Target, bacterial thioredoxin: MSNAIKVTKSTFENEVLTQAQLTIVKFGAEWCGPCKKLDPIIDEIVKDNGDVKVCYVDIDHDGELAAEYGILSVPSTLFFKQGKVMSSIIGLVPKAKLQTAIDQYK

Starting nanobody: QVQLVESGGGLVQAGGSLRLSCAASGSTSSIYAMGWYRQAPGKQRDFLAVITRDGSTNYADSVKGRFTISRDNAKNTAYLQMNSLKVEDTAVYYCAAYVGEDYYEAYWGQGTQVTVSS

Computed backbone of the complex, before any changes:
Amino acid sequence: MSNAIKVTKSTFENEVLTQAQLTIVKFGAEWCGPCKKLDPIIDEIVKDNGDVKVCYVDIDHDGELAAEYGILSVPSTLFFKQGKVMSSIIGLVPKAKLQTAIDQYK
Amino acid sequence: QVQLVESGGGLVQAGGSLRLSCAASGSTSSIYAMGWYRQAPGKQRDFLAVITRDGSTNYADSVKGRFTISRDNAKNTAYLQMNSLKVEDTAVYYCAAYVGEDYYEAYWGQGTQVTVSS
Repeated sequence: MSNAIKVTKSTFENEVLTQAQLTIVKFGAEWCGPCKKLDPIIDEIVKDNGDVKVCYVDIDHDGELAAEYGILSVPSTLFFKQGKVMSSIIGLVPKAKLQTAIDQYK
Repeated sequence: QVQLVESGGGLVQAGGSLRLSCAASGSTSSIYAMGWYRQAPGKQRDFLAVITRDGSTNYADSVKGRFTISRDNAKNTAYLQMNSLKVEDTAVYYCAAYVGEDYYEAYWGQGTQVTVSS
């Protein structure tokens, strides 16, 4: 969250959908403990993968956006490429699982 | 699985108060947080308040000071005390329960109508 770009419904197209590069979008909430534990892992991903964009959506303030992408759980991490969802990961996961998905879709 | 039933909605005059209840049933021991949201016609669903199992709360700025969330863990029920109601508080009010450990799944109630008249 601290190094991820916070996006809203109004900025989502520009920050995510128009991006050609692999863009990771984490859906979470301020009260969500596992979401907070995922933040330092995402920070390492950003540091280690300079060619990957990372964004964050707050499901409490952008519930319509979460519904559009079928987000039923938090945290949920969606992998976008060229405006399309390539895959998703539910929950708190180790860095290696995120890195494997990055390597597959980079 | 968790089922949620909201109650306590209705018609109220501006400046008045209402107390909403959300009774949870099913696998309730896994509920980590309960929250209240609202949706006016043609608008997206707005966050209002959330309370965690340990009693920590968070509120949207628009209702802070007027609305209070609480929960009774023995009854698996969350409450929203709404004071100083305004016409713009008119909406369908939804309860949510967040269930899990390493991630949370959201379960939603059917909603209860609150109408505030001038």

The site centres on the target's Trp31, which the nanobody surrounds with Tyr32, Ala33, Val50, Tyr98 and Tyr104. The nanobody's CDR3 loop also pairs its backbone with target Leu72, Val74 and Leu92, while its framework meets target Asp60 and Glu64. Numbering is sequential along each chain, without an antibody scheme.

Every structure and outcome here is computed, and none is measured. Each variant replaces nanobody residues in the incumbent, the best design so far, and is compared with it.

## Variant 1: D102H

Q: Asp102 shares a backbone hydrogen bond with target Leu92. Does D102H disrupt association?

A: Yes, predicted association suffers badly, and no reliable pose emerges. Histidine offers the same backbone groups, so its bulk or the lost negative charge may be responsible.

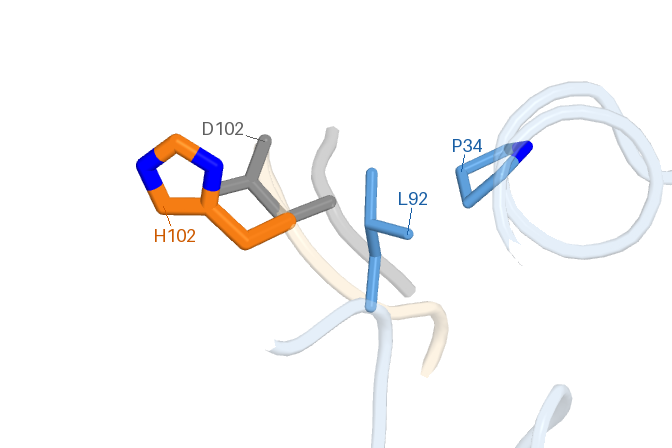
D102H near target Pro34 and Leu92, with the old side chain gray, the new one orange and target residues blue. These views use one predicted model apiece and draw its polar contacts as dashes; the text counts only contacts that most of the models share.

## Variant 2: Y98R+Y103W

Q: Tyr98 rests against target Trp31, and Tyr103 against target Ser73, Ile90 and Gly91. Would Y98R+Y103W be worth keeping?

A: No, predicted binding declines sharply, and the nanobody's placement becomes uncertain. Either a charge beside the target's tryptophan or a larger ring at 103 could fit poorly.

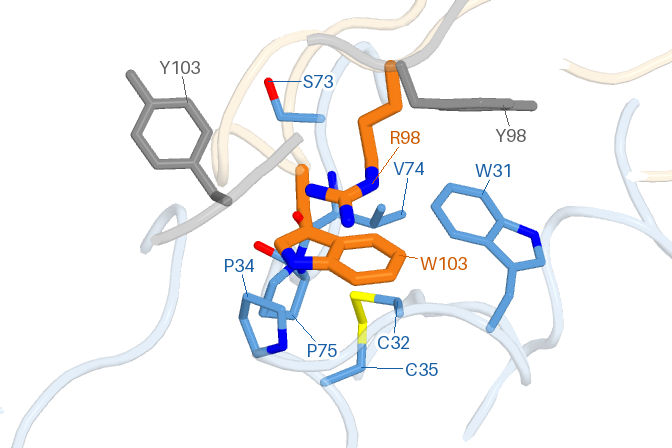
Y98R+Y103W overlaid on the incumbent's pose, near target Trp31, Pro34 and Ser73.

## Variant 3: D102G+Y103K

Q: Asp102 bonds to target Leu92, while Tyr103 covers target Ser73, Ile90 and Gly91. Is binding worse or better with D102G+Y103K?

A: Far worse, the prediction says, with no dependable pose. Glycine may loosen the loop, and lysine brings charge to an uncharged patch.

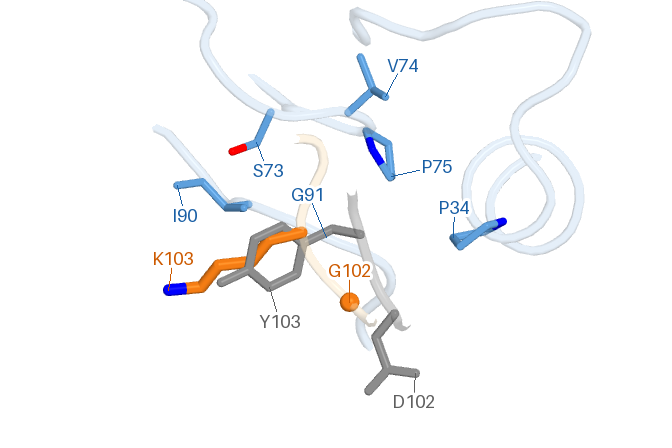
D102G+Y103K overlaid on the incumbent's pose, near target Pro34, Ser73 and Ile90.

## Variant 4: D102G

Q: Does D102G alone, at the residue bonded to target Leu92, disrupt association?

A: Yes, modelled association weakens, though less than with Y103K alongside. The pose is again uncertain. Added flexibility probably hurts, and the lysine apparently had its own cost.

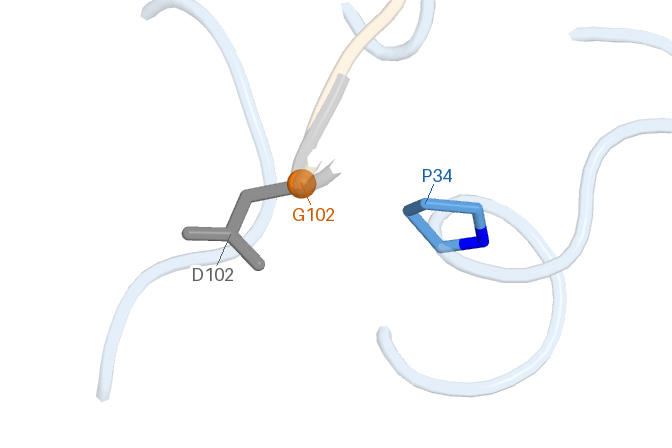
D102G beside target Pro34.

## Variant 5: Y98D+A106L

Q: Tyr98 touches target Trp31, and Ala106 pairs backbones with target Leu72. Would Y98D+A106L be worth adopting?

A: No, computed binding falls steeply, leaving no trustworthy pose. Aspartate seems a poor substitute for an aromatic ring, but leucine may share the blame.

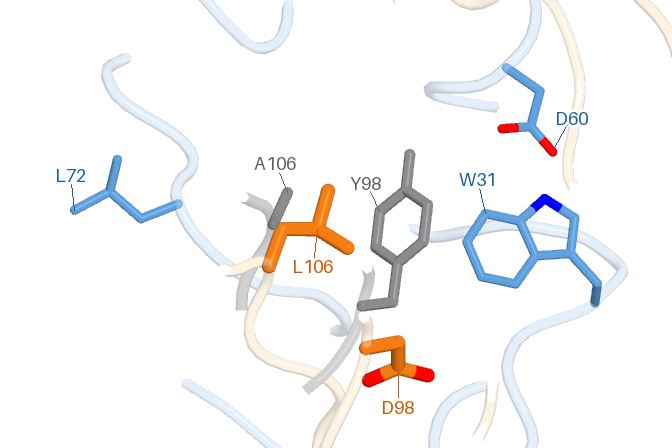
Y98D+A106L with target Trp31, Asp60 and Leu72.

## Variant 6: A106I

Q: Ala106 holds target Leu72 through its backbone. Is binding worse or better with A106I?

A: Better, as modelled, and this becomes the incumbent. Ile106 keeps the hydrogen bond and nestles against target Leu72 and Ser73. Its beta-branched side chain, forking next to the backbone, likely adds packing while favoring an extended chain. Elsewhere, nanobody Asn58 loses its hydrogen bond to target Glu30.

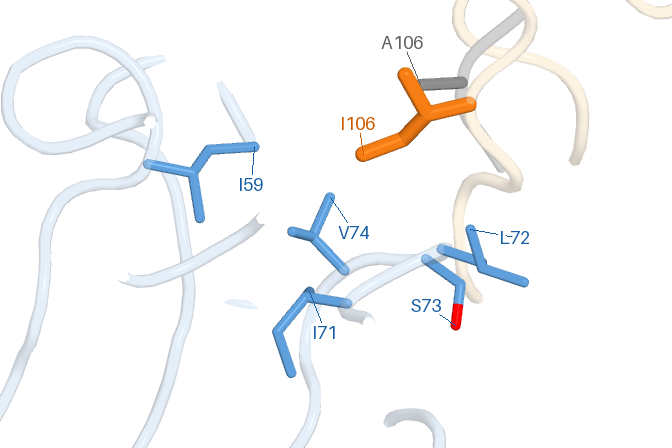
A106I among target Ile59, Leu72 and Ser73.

## Variant 7: Y32M+A33I

Q: Tyr32 and Ala33 both lean on target Trp31. Does Y32M+A33I disrupt association?

A: No, predicted association is about the same, so the incumbent stays. Met32 makes no lasting contact, Ile33 still meets the tryptophan, and nanobody Asp102 picks up a backbone bond to target Leu92, apparently an intermittent one. Gains and losses may cancel.

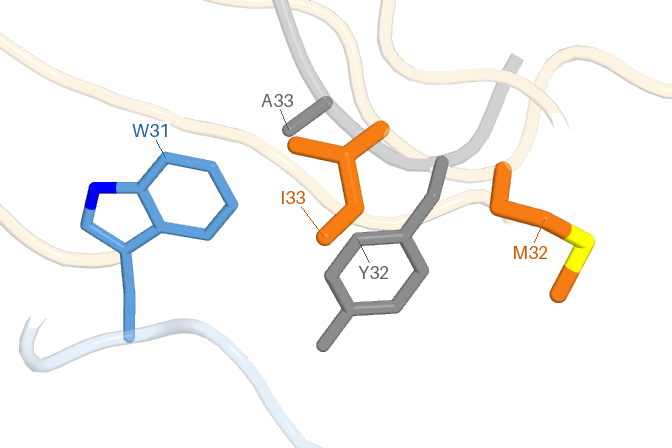
Y32M+A33I around target Trp31.

## Variant 8: N58Y

Q: Asn58, in CDR2, now only grazes target Trp31. Would N58Y be worth keeping?

A: Yes, predicted binding improves, making this the incumbent. Tyr58 lies against target Glu30 and Trp31, its ring probably covering surface that the shorter asparagine leaves open.

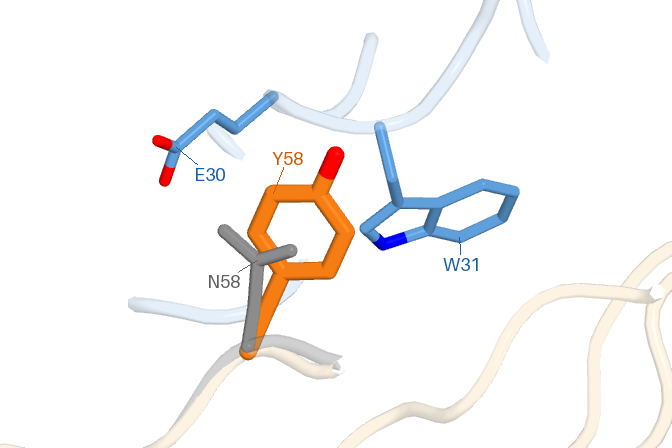
N58Y beside target Glu30 and Trp31.

## Variant 9: D102N+E105R

Q: Asp102 now just brushes target Pro34, Pro75, Gly91 and Leu92, and Glu105 skims target Leu72 and Ser73. Is binding worse or better with D102N+E105R?

A: Neither; computed binding hardly moves, and the incumbent stays. Asn102 makes the backbone bond to target Leu92 and Arg105 settles against target Leu72, without evident net benefit.

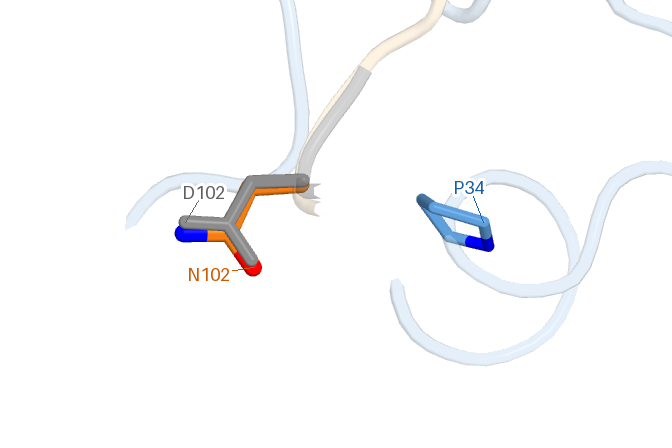
D102N beside target Pro34.

## Variant 10: D102K+I106Y

Q: Asp102 sits loosely near target Pro34 and Leu92, while Ile106 presses on target Leu72 and Ser73. Does D102K+I106Y disrupt association?

A: Yes, severely, according to the prediction. Lys102 remains peripheral, and Tyr106 keeps the old contacts while reaching target Ile59. These contacts don't explain the loss; charge reversal or ring bulk might.

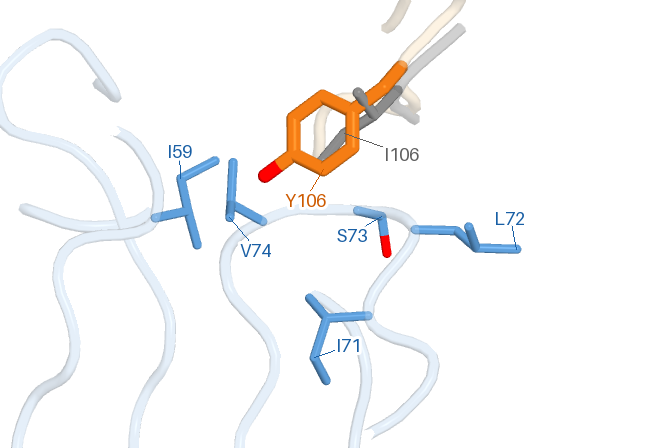
I106Y among target Ile59, Leu72 and Ser73.

## Variant 11: I31L+E105R

Q: Nanobody Ile31 has no consistent target contact, and Glu105 only skims target Leu72 and Ser73. Would I31L+E105R be worth adopting?

A: Yes, modelled binding improves, and both replacements join the incumbent. Contacts at both positions are unchanged and offer no explanation. Since E105R also appears in the neutral variant 9, neither replacement can claim sole credit.

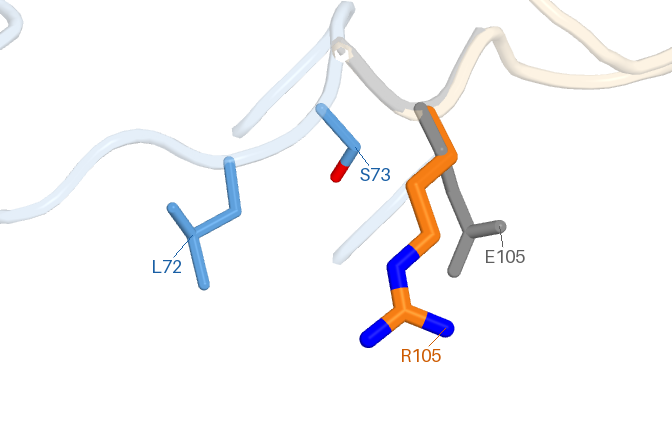
E105R near target Leu72 and Ser73.

## Variant 12: Y58F+Y98L

Q: Tyr58 contacts target Glu30 and Trp31, and Tyr98 also flanks that tryptophan. Is binding worse or better with Y58F+Y98L?

A: Much worse, by prediction. Both new residues touch the tryptophan, but Phe58 misses target Glu30. Nanobody Tyr32 and Ala33 lose their packing with target Trp31, as does Tyr104 with target Val74, although nanobody Gln44 gains a hydrogen bond to target His61's backbone. The nanobody seems to shift in its seat.

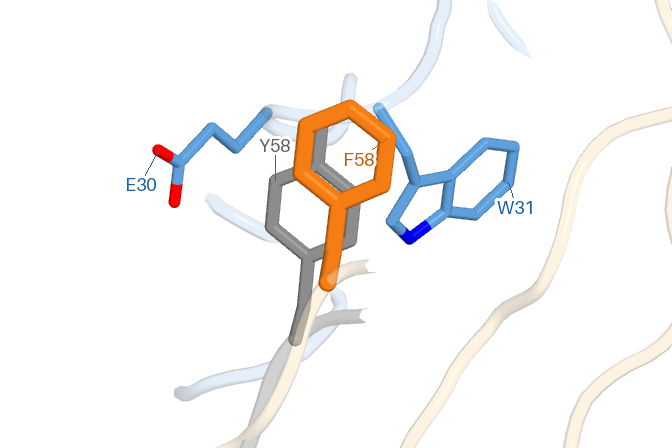
Y58F beside target Glu30 and Trp31.

## Variant 13: I106L

Q: Ile106 bonds to target Leu72's backbone and lies against it and target Ser73. Does I106L disrupt association?

A: Yes, predicted association drops sharply. Leu106 retains those contacts and adds target Val74, so lost contact is not the explanation. The two side chains are isomers, which points to shape: beta branching may hold this backbone in a way leucine cannot.

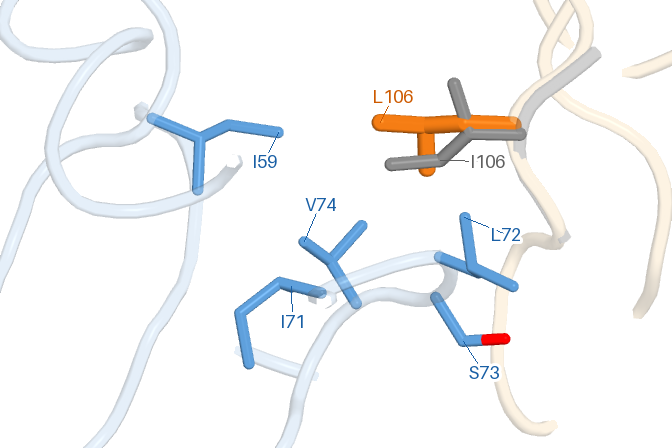
I106L among target Leu72, Ser73 and Val74.

## Variant 14: Y32F+Y98D

Q: Tyr32 and Tyr98 both border target Trp31. Would Y32F+Y98D be worth keeping?

A: No, expected binding declines greatly, and the pose is unresolved. Y98D is the more drastic chemical change and appears in two large losses, but neither isolates it.

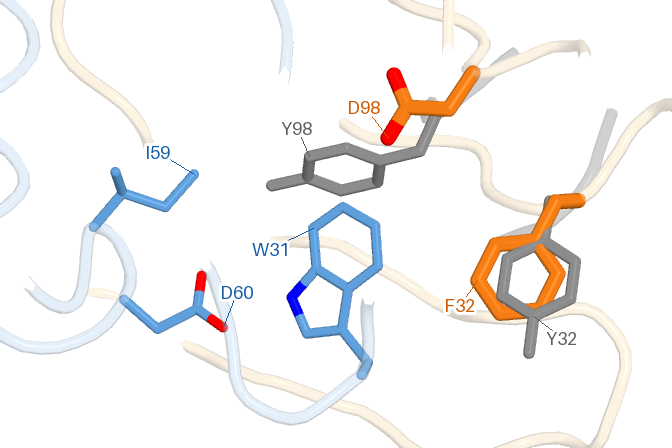
Y32F+Y98D with target Trp31, Ile59 and Asp60.

## Variant 15: Y103K+Y104F

Q: Tyr103 covers target Ser73, Ile90 and Gly91. Tyr104 touches target Trp31, Cys32, Pro34 and Val74, pairing backbones with the last. Is binding worse or better with Y103K+Y104F?

A: Worse, as computed. Phe104 preserves its predecessor's contacts, whereas Lys103 makes only glancing ones. That suggests lysine suits this largely nonpolar patch poorly, in line with variants 3 and 4.

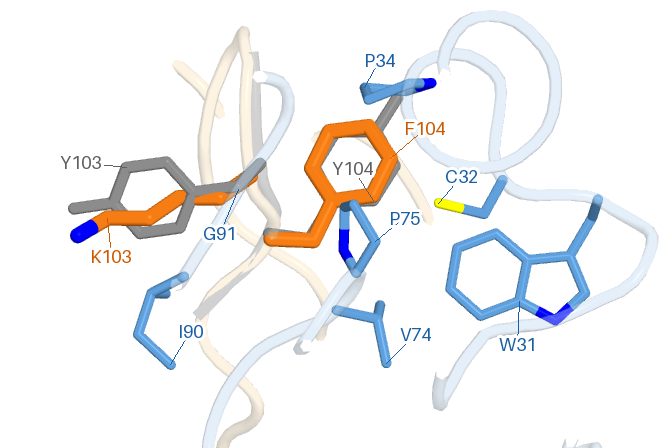
Y103K+Y104F with target Trp31, Pro34, Val74 and Ile90.

## Variant 16: Y103V+Y104I

Q: The same two tyrosines span the target from Ile90 to Trp31. Does Y103V+Y104I disrupt association?

A: No, predicted association is promoted, and this becomes the incumbent. Val103 rests on target Ile90 and Gly91, while Ile104 meets target Trp31, Pro34 and Val74 and keeps the backbone bond. Nanobody Tyr32 gains a hydrogen bond to target Gly33's backbone, and Asp102 closes against target Leu92. Smaller, beta-branched side chains may let the loop sit closer, though their separate contributions are unknown.

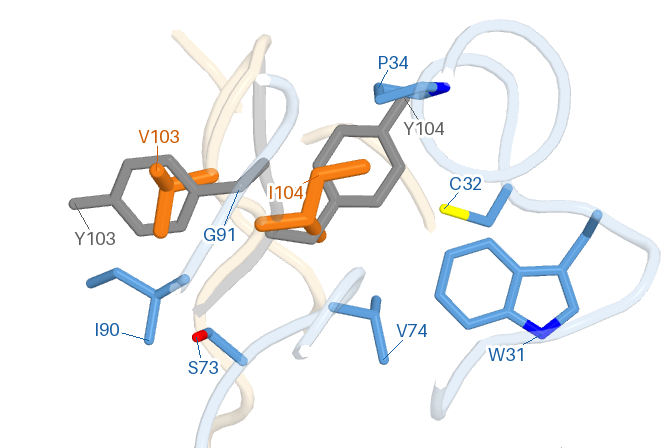
Y103V+Y104I with target Trp31, Pro34, Val74 and Ile90.

## Variant 17: Y58H+Y98L

Q: Tyr58 and Tyr98 flank target Trp31, the former also reaching target Glu30. Would Y58H+Y98L be worth adopting?

A: No, modelled binding declines. Both replacements touch the tryptophan, but His58 misses the glutamate. Nanobody Ala33, Phe47 and Ile104 lose packing with target Trp31, His61 and Val74, respectively. The resemblance to variant 12 casts suspicion on the shared Y98L, without isolating it.

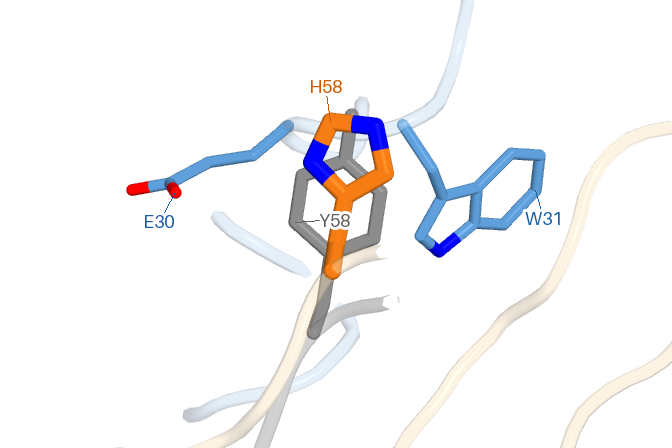
Y58H beside target Glu30 and Trp31.

## Variant 18: Y58N+I106A

Q: Tyr58 lies against target Glu30 and Trp31, and Ile106 against target Leu72 and Ser73. Is binding worse or better with Y58N+I106A, which restores their starting residues?

A: Worse, the prediction says. Asn58 hydrogen-bonds to target Glu30 and Ala106 keeps its backbone bond, but both lose their packing. Those bonds apparently cannot make up for it.

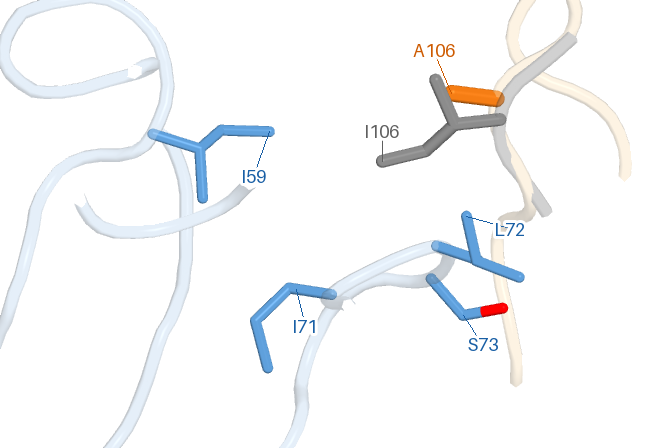
I106A among target Ile59, Leu72 and Ser73.

## The final design

The best design is variant 16, which carries I31L+N58Y+Y103V+Y104I+E105R+A106I. It has a confidently modelled interface and is predicted to bind far better than the starting nanobody.

Final nanobody: QVQLVESGGGLVQAGGSLRLSCAASGSTSSLYAMGWYRQAPGKQRDFLAVITRDGSTYYADSVKGRFTISRDNAKNTAYLQMNSLKVEDTAVYYCAAYVGEDVIRIYWGQGTQVTVSS

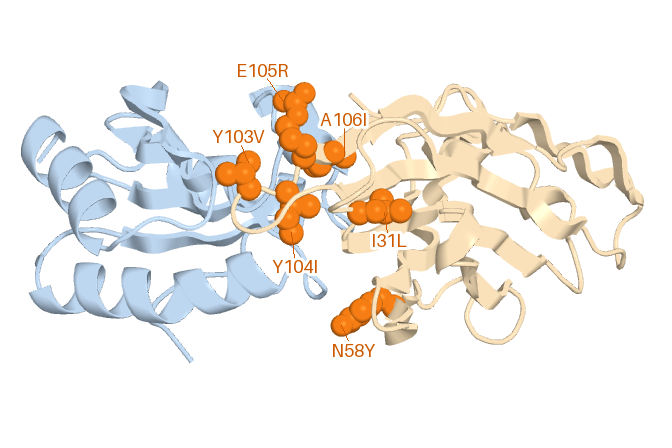
The final complex, with the target pale blue, the nanobody pale orange and side chains that differ from the start as orange spheres.

## What this thioredoxin wants

The predictions favor a binder that encloses target Trp31, with tyrosine at 58 and tyrosine retained at 98. Every variant that replaces Tyr98 loses ground, although each carries a second replacement. Binder positions 32 and 33 seem more tolerant.

Along CDR3, they favor backbone hydrogen bonds from 102, 104 and 106 to target Leu92, Val74 and Leu72, supported by compact, beta-branched hydrophobic side chains: valine at 103 together with isoleucine at 104, and isoleucine specifically at 106. Binder Leu31 and Arg105 help as a pair, for unclear reasons. Framework Tyr37, Gln44 and Phe47 contact the target around Asp60 and Glu64, but go untested.

The predictions argue against histidine or glycine at 102, lysine at 103 and leucine at 106, and against combining lysine at 102 with tyrosine at 106. On this surface, the shape of a side chain appears to matter more than how many neighbors it touches.